The target is a DUF4440 domain-containing protein from Alteromonadales.

Target sequence: MLKPLAILTFLLASPQGFAQIDVTIPKEHCLKAVDIVANKDLTLMKQIYMPIEASDAQYRAFIQEIHDWAFVKDYSGINEFTTKGVKIFEHAKTSDNDYIRGSAQRWGHDTEVWVYYSFHSTNRTTNAPATKGGFCQFALLNDTWYMINLLK

Starting minibinder sequence: EEEELKKLIRRIIQDFNEFFDDDDDDDDEYYDVSFNGKTIRLTDTQFNVIKQMLTPKQKELLKKLLVGKYDVDV

The two are predicted to dock like this:
Amino acid sequence: MLKPLAILTFLLASPQGFAQIDVTIPKEHCLKAVDIVANKDLTLMKQIYMPIEASDAQYRAFIQEIHDWAFVKDYSGINEFTTKGVKIFEHAKTSDNDYIRGSAQRWGHDTEVWVYYSFHSTNRTTNAPATKGGFCQFALLNDTWYMINLLK
Amino acid sequence: EEEELKKLIRRIIQDFNEFFDDDDDDDDEYYDVSFNGKTIRLTDTQFNVIKQMLTPKQKELLKKLLVGKYDVDV
């Protein structure tokens, strides 16, 4: 007699709840921000960025500005891009932090996630090695994560 | 105003201190900001986080207050 009950345990979804925020997608999409900037990938930008009222030309101009900063004008590229940690803001609409509350007011979310990153480059003005740090910002709206900044 | 920007910068540094790794402290890139003749020194990581949190008007003021780096893109 076969014991098929073990198969049923594989059908259970990952735990999901308000007390536990799953940051897998923000972490993955922060890495994709590098691909957007490096490859000037408008299609990927539209897949992960907050939907805004903008033409393709406006999107391309925004991406081009960040690309030029990282690869052409100010820095010599994005090397060894690493995500370092995550900050979760669960009550953004009533946050004591004006910037978190302002972001929530602008986009309408109540949960925001920052994914910390660093990368190595060379500063083109000084010719010195540089470690650049920042964060990828994500708003949670209707159970979907949207990126609301692009590296710079 | 200059004093409002100073308070904002200090609050951002305090609120996000856990994001600033010790390894970032050894970078050669730093930014000195002068407020009423007193200077605070920001690491590159601190500076970049602060820039992302500022309005365009606050960025313009920050650029004016940078010591010795007038061509820095803020």

Nothing here was measured in an experiment; structures and binding outcomes alike are computed predictions.

## Variant 1: Asp44

With serine in place of Asp44 in the binder's second helix, predicted binding is weaker. The aspartate lies against target Lys132 and forms a salt bridge with it, whereas the variant cannot be placed reliably on the target. Losing that charge pair probably costs more than the starting interface can absorb. The starting design remains the incumbent, the best so far.

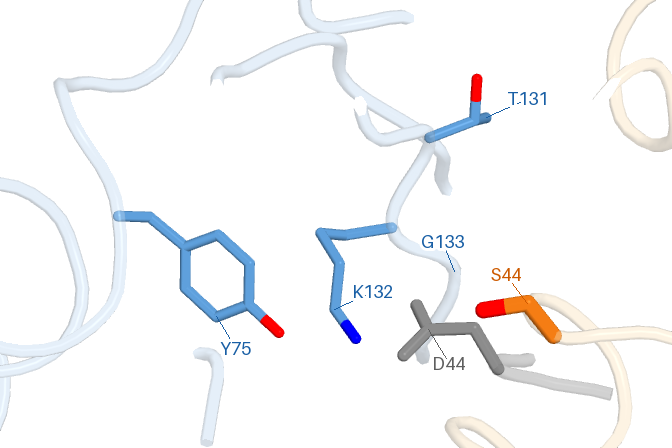
Serine in place of binder Asp44 near target Tyr75, Thr131, Lys132 and Gly133, with the old side chain gray, the new one orange and target residues blue. Each close-up shows one of several predicted models, with close polar atoms joined by dashes; the discussion ignores those that don't recur across predictions.

## Variant 2: Phe20

Glycine in place of Phe20, in the loop after the binder's first helix, is expected to hurt. The phenyl ring rests on target Tyr116, and without it no dependable binding arrangement emerges. Glycine removes an aromatic surface and loosens the backbone, and either could be responsible. The swap is dropped.

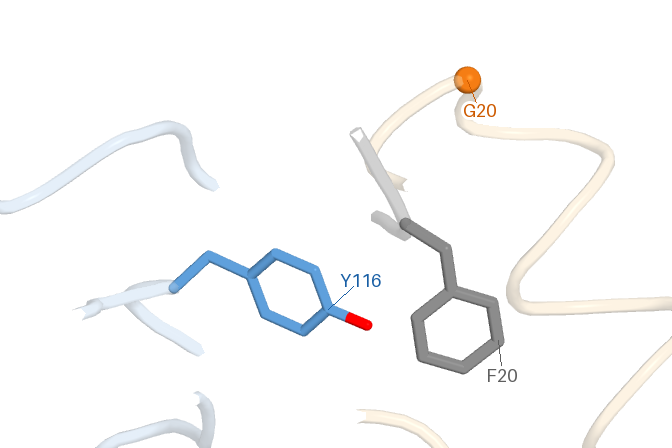
Glycine in place of binder Phe20 beside target Tyr116, with the variant laid onto the earlier pose.

## Variant 3: Leu8, Glu18, Phe19 and Asp24

The binder's first helix takes phenylalanine in place of Leu8, arginine in place of Glu18 and leucine in place of Phe19, with phenylalanine in place of loop residue Asp24. Predicted affinity is lower, and the incumbent stands.

Originally, binder Glu18 pairs with target Lys87, and binder Phe19 sits against target Lys87 and Tyr116; the other positions make little or no contact. The variant's placement is uncertain. Charge repulsion and loss of the ring are plausible causes, but cannot be separated.

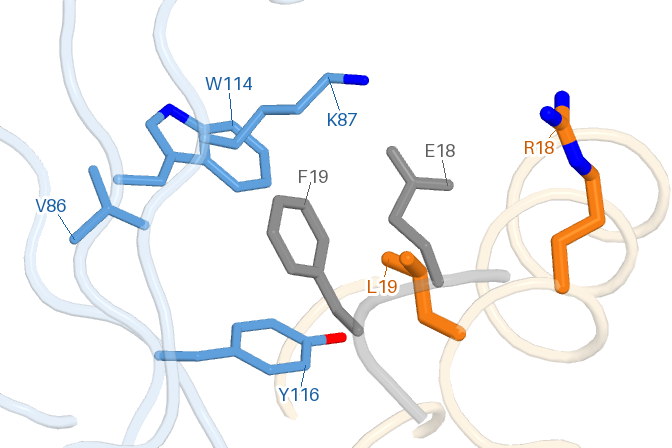
Leucine in place of binder Phe19 and arginine in place of Glu18, laid onto the earlier pose near target Val86, Lys87, Trp114 and Tyr116.

## Variant 4: Arg11, Asp21, Asp27 and Asn48

This binder has glutamate in place of Arg11 in the first helix, tyrosine in place of both Asp21 and Asp27 in the loop, and histidine in place of Asn48 in the second helix. Predicted binding is about the same, so none is kept.

Binder Asp27 leans on target Thr131, while its replacement only grazes target Pro129 through Thr131. The other swapped positions are marginal before and after. As the binder shifts, its Asp15 engages target Lys87 and Tyr116 and its Asp44 stops packing against target Lys132, changes that may cancel.

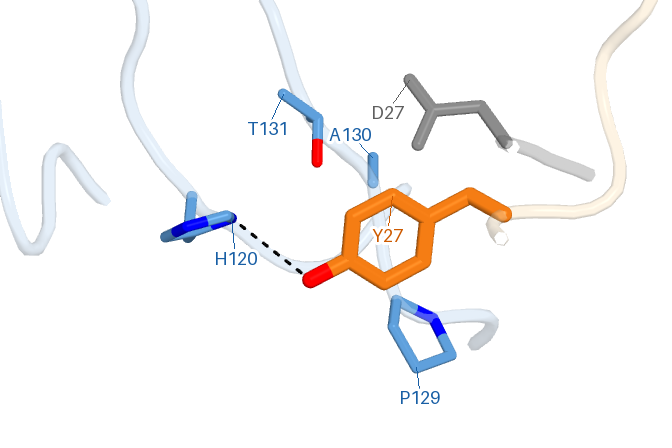
Tyrosine in place of binder Asp27 near target His120, Pro129, Ala130 and Thr131.

## Variant 5: Met53

Glutamine in place of Met53, in the binder's second helix, is favored by the calculation and enters the incumbent. Methionine contacts target Tyr99 and Trp114; glutamine keeps both and also reaches Phe135. Elsewhere, binder Asp15 gains a salt bridge to target Lys87, binder Val49 meets target Gly134, and binder Gln52 makes a backbone hydrogen bond to target Tyr99. A slender side chain with a polar tip may suit the edge of this aromatic patch.

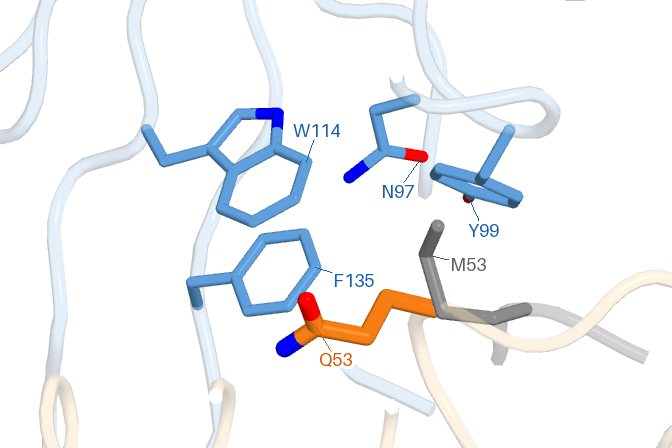
Glutamine in place of binder Met53 among target Asn97, Tyr99, Trp114 and Phe135.

## Variant 6: Asp15

With glutamate in place of Asp15 in the binder's first helix, predicted binding is much stronger, and the swap is kept. Aspartate forms a salt bridge with target Lys87. Glutamate instead makes a backbone hydrogen bond to that residue and reaches target Asn97, touching it and hydrogen bonding to it.

The binder resettles, bringing its Phe16 onto target Phe89 and Trp114 and pairing its Glu18 with target Lys87. Binder Phe20 leaves target Lys84 and Tyr116, and binder Asp24 loses its bond to target Ser118. Since charge is unchanged, the extra reach probably permits a better overall fit.

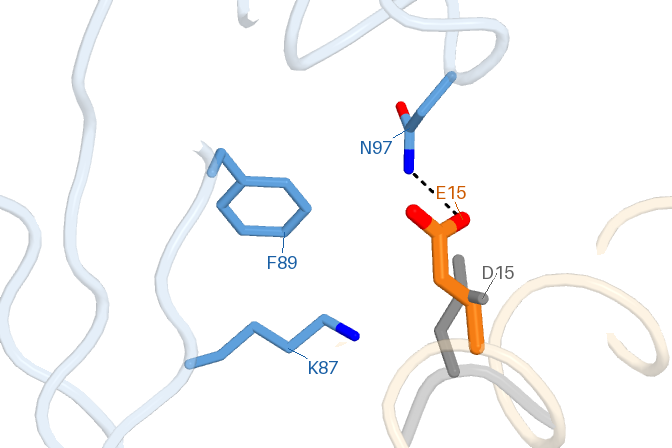
Glutamate in place of binder Asp15 near target Lys87, Phe89 and Asn97, with the old binder laid onto the new pose.

## Variant 7: Phe16, Phe19, Thr45 and Gln52

The binder's helices receive leucine in place of Phe16, arginine in place of Phe19, tyrosine in place of Thr45 and methionine in place of Gln52. The set is strongly disfavored by the calculation and is discarded.

In a shifted pose, binder position 16 trades target Phe89 and Trp114 for Tyr116. Binder Arg19 bonds to the backbone of target Val86, but gives up the ring's broad packing and brings positive charge close to target Lys87. Binder Met52 cannot reproduce glutamine's side-chain hydrogen bonds to target Tyr99 and Gln137. Binder Tyr45 picks up target Lys84 and Ser118, apparently without offsetting these losses.

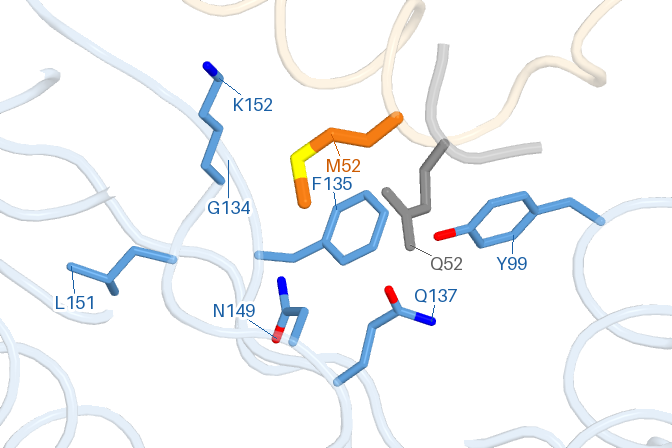
Methionine in place of binder Gln52, with target residues including Tyr99, Gly134, Phe135 and Gln137.

## Variant 8: Asp25, Asp27, Asp28 and Gln53

Here the binder carries glutamate in place of Asp25, Asp27 and Gln53, plus tyrosine in place of Asp28. Predicted affinity is far lower, leaving the incumbent unchanged.

In the incumbent, these loop aspartates lie along target Pro129 through Thr131, while binder Gln53 bonds to target Asn97 and rests on Tyr99 and Trp114. No trustworthy complex is found for the variant. A charge against those aromatic rings could be costly, though the loop swaps may matter as much.

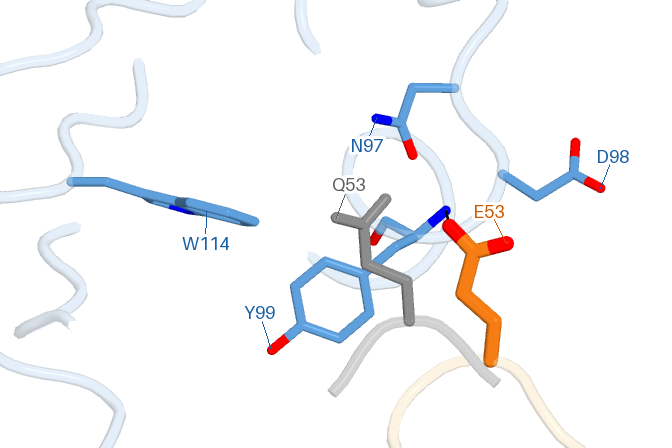
Glutamate in place of binder Gln53 near target Asn97, Asp98, Tyr99 and Trp114.

## Variant 9: Ile13

Leucine in place of Ile13, in the binder's first helix, is expected to help and is carried forward. Neither residue makes lasting contact with the target, so contacts do not explain the gain. Leucine's greater tendency to form helices is one possibility.

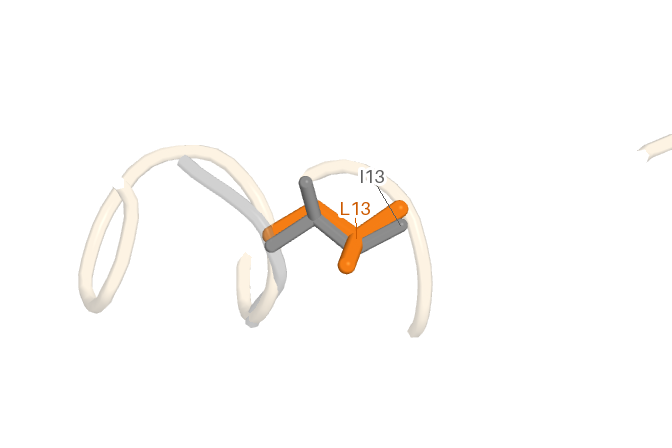
Leucine in place of binder Ile13, with no target residue close enough to draw.

## Variant 10: Phe19

Putting tyrosine in place of Phe19 in the binder's first helix makes predicted binding far weaker. The phenylalanine nestles against target Gly85, Val86, Lys87 and Tyr116, while the tyrosine variant has no convincing bound position. Only a hydroxyl is added, which suggests that this spot lacks either room or a hydrogen-bond partner for it. The binder keeps Phe19.

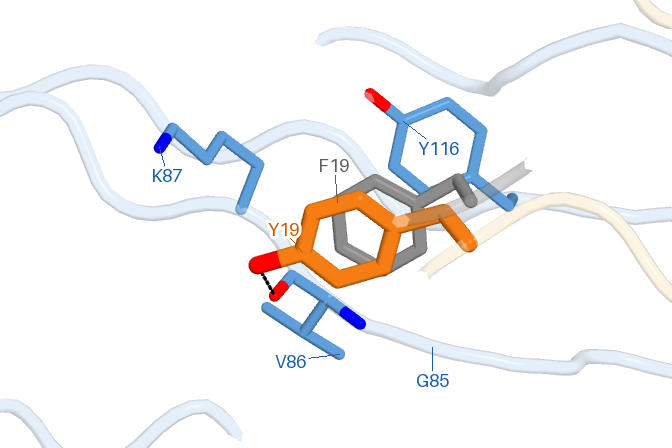
Tyrosine in place of binder Phe19 beside target Gly85, Val86, Lys87 and Tyr116.

## Variant 11: Glu15, Phe19, Asp27 and Glu29

The binder's first helix and loop take aspartate in place of both Glu15 and Glu29, asparagine in place of Phe19 and leucine in place of Asp27. Together they are expected to hurt badly, and all are dropped.

The pose moves, and the shorter binder Asp15 loses target Asn97. Binder Asn19 retains target Lys87 and Tyr116 but not Gly85 or Val86. Binder Leu27 loses the backbone pairing with target Thr131, and binder Asp29 no longer reaches target Tyr75, Asn123 or Lys132. Every swap sheds contacts, so none can be singled out.

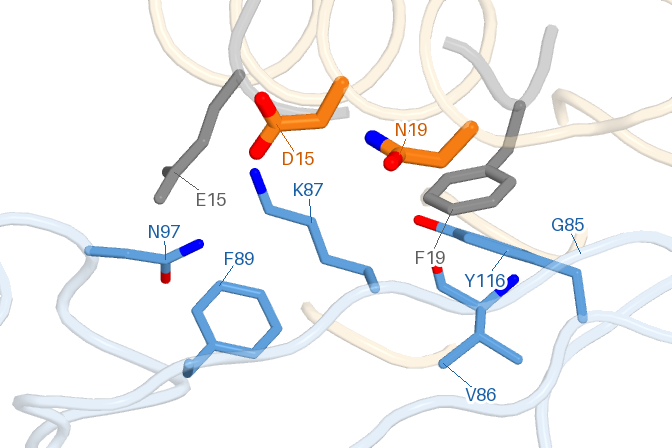
Asparagine in place of binder Phe19 and aspartate in place of Glu15, with target residues including Gly85, Val86, Lys87, Asn97 and Tyr116.

## Variant 12: Asp25, Asp28, Thr45 and Thr55

This binder combines leucine in place of Asp25, asparagine in place of Asp28, and isoleucine in place of both Thr45 and Thr55. Predicted affinity is higher, making it the incumbent.

In the second helix, binder Ile45 spans target Thr131, Lys132 and Gly133, where threonine meets only Gly133. Just past that helix, binder Ile55 makes new contact with target Asp98 and Tyr99. In the earlier loop, binder Asn28 touches target Ala128 and bonds to the backbone of Pro129, while binder Leu25 lets go of target Thr131.

The pose also shifts: binder Phe20 returns to target Lys84 and Tyr116, and binder Glu15 exchanges its hydrogen bonds for a salt bridge with target Lys87. Added nonpolar packing may contribute, but the credit belongs to the whole set.

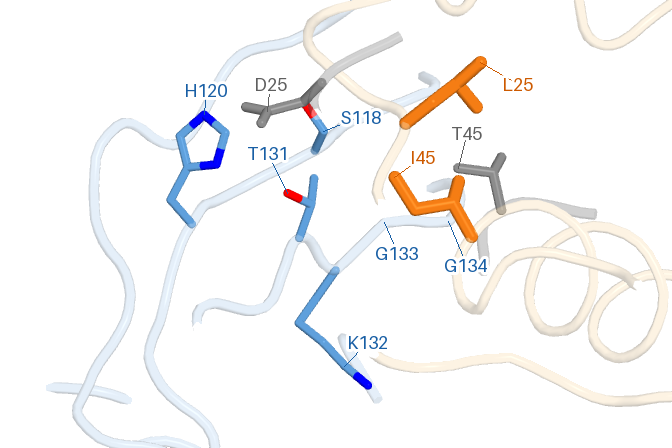
Isoleucine in place of binder Thr45 and leucine in place of Asp25 near target Ser118, His120 and Thr131 through Gly134.

## Variant 13: Asp23, Asp26, Asn28 and Gln52

The binder's loop takes methionine in place of Asp23, arginine in place of Asp26 and histidine in place of Asn28, with asparagine in place of Gln52 in the second helix. The calculation heavily disfavors this variant, and the incumbent holds.

Binder Arg26 and His28 merely brush target Thr131, losing their predecessors' hydrogen bonds to target Thr131 and Pro129. The shorter binder Asn52 loses target Gly134 and the bond to the backbone of target Phe135. Binder position 23 stays peripheral as the pose shifts. Lost bonds to the target backbone are a likely shared cause.

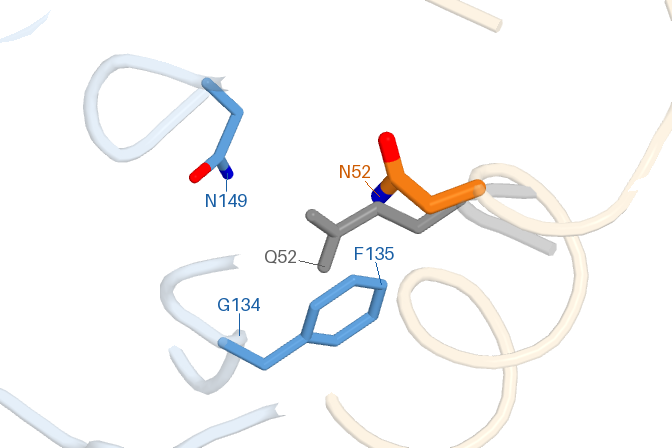
Asparagine in place of binder Gln52 near target Gly134, Phe135 and Asn149.

## Variant 14: Phe20, Ile45, Gln52 and Leu54

The binder gets glutamate in place of Phe20, alanine in place of Ile45, lysine in place of Gln52 and proline in place of Leu54. Predicted binding is much weaker, so nothing carries over.

The variant cannot be positioned with any certainty. It removes the ring lying on target Lys84 and Tyr116, the bulk covering target Thr131 through Gly133, and the amide bonded to target Phe135. Binder Leu54 only skims target Tyr99, but proline could strain the backbone just after the second helix. Any of these might contribute.

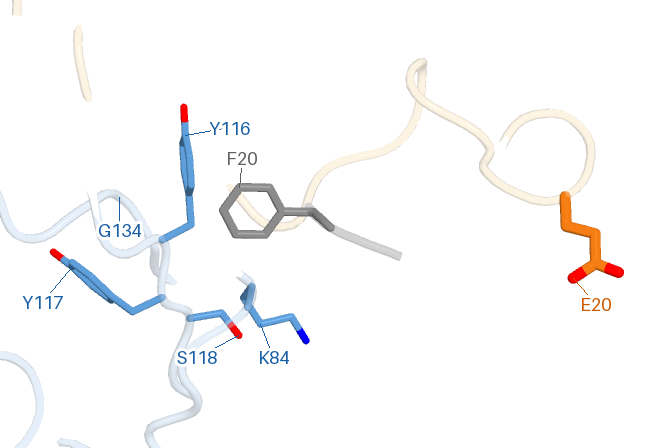
Glutamate in place of binder Phe20, laid onto the earlier pose near target Lys84, Tyr116, Tyr117, Ser118 and Gly134.

## Variant 15: Asp44

Serine in place of binder Asp44, now made on the current incumbent, leaves predicted affinity essentially unchanged and is not adopted. A hydrogen bond replaces the salt bridge to target Lys132, and binder Asp26 loses a hydrogen bond to target Thr131. The same swap is disfavored in the starting design, so the interface may now depend less on this charge, perhaps because binder Glu29 also pairs with that lysine.

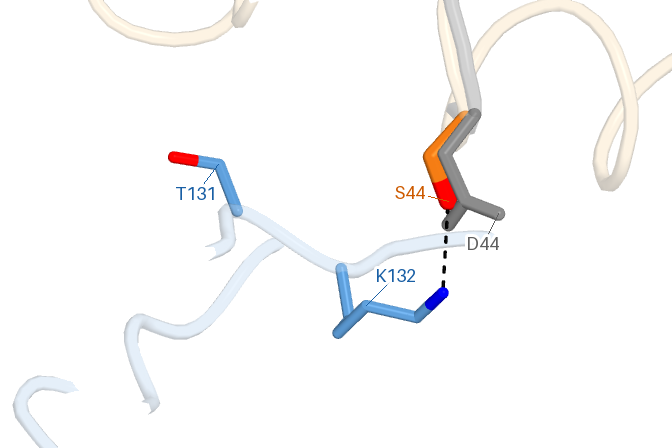
Serine in place of binder Asp44 beside target Thr131 and Lys132.

## Variant 16: Ile50

Valine in place of Ile50, in the binder's second helix, is expected neither to help nor to hurt. Neither side chain consistently meets the target, and a new contact between binder Phe20 and target Tyr117 brings no evident benefit. The incumbent keeps isoleucine.

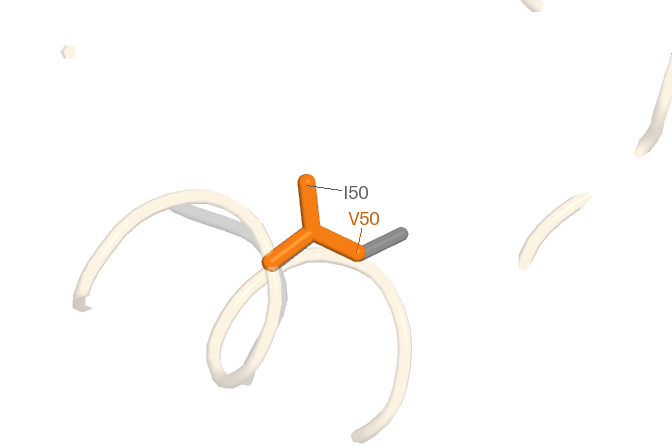
Valine in place of binder Ile50, with no target residue near enough to show.

## Variant 17: Lys57

The calculation is indifferent to glutamate in place of Lys57 in the binder's third helix. The position has no persistent target contact with either charge, which probably explains the tolerance. Lysine stays.

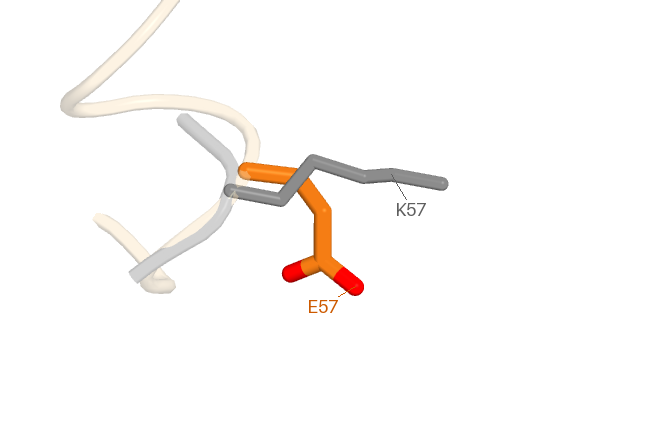
Glutamate in place of binder Lys57, with no target residue within drawing range.

## Variant 18: Gln53

With isoleucine in place of Gln53 in the binder's second helix, predicted affinity is lower, and glutamine is retained. Glutamine lies against target Trp114 and Phe135, whereas isoleucine meets Tyr99 instead. The binder moves, so that its Phe20 leaves target Lys84 and Tyr116 and its Glu15 trades the salt bridge for hydrogen bonds to target Lys87 and Asn97. Glutamine is favored over both methionine and isoleucine, suggesting that a neutral polar tip suits this site better than a wholly nonpolar chain.

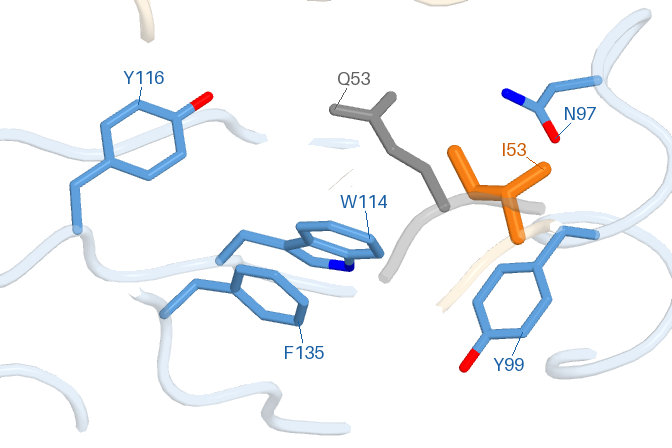
Isoleucine in place of binder Gln53 among target Asn97, Tyr99, Trp114, Tyr116 and Phe135.

## The resulting design

Variant 12 is the best overall, with a confidently modelled interface and much stronger predicted binding than the start. It differs from the starting binder in having Leu13, Glu15, Leu25, Asn28, Ile45, Gln53 and Ile55.

Final sequence: EEEELKKLIRRILQEFNEFFDDDDLDDNEYYDVSFNGKTIRLTDIQFNVIKQQLIPKQKELLKKLLVGKYDVDV

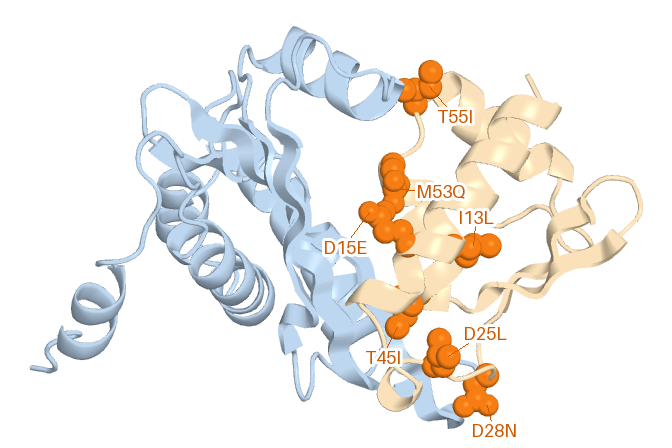
The whole final complex, with the target pale blue, the binder pale orange and side chains that differ from the start as orange spheres.

## What this target wants

Around the binder's first helix, the predictions favor phenylalanines at positions 19 and 20, against target Tyr116, Gly85 and Lys84, and glutamate over aspartate at position 15, near target Lys87. That glutamate's partners vary with the pose, and its bond to target Asn97 does not by itself signal a better design.

In and just after the binder's second helix, they favor glutamines at 52 and 53, facing the target patch of Tyr99, Trp114 and Phe135, and isoleucines at 45 and 55. In the binder's loop, Asp24 pairs with target Lys84, Asp26 and Asn28 bond to the target backbone at Thr131 and Pro129, and Glu29 reaches target Tyr75, Asn123 and Lys132. Support for Gln52, these isoleucines and these loop residues comes only from contacts and combined swaps. Away from the interface, leucine is favored at binder position 13, while Ser44, Val50 and Glu57 are each tolerated in the final design.

The predictions argue most directly against tyrosine at binder position 19, glycine at 20, and isoleucine or methionine at 53. More tentatively, they disfavor positive charge beside target Lys87, an acid at binder position 53, and shorter side chains at binder positions 29 and 52, where the polar groups appear to need their full reach.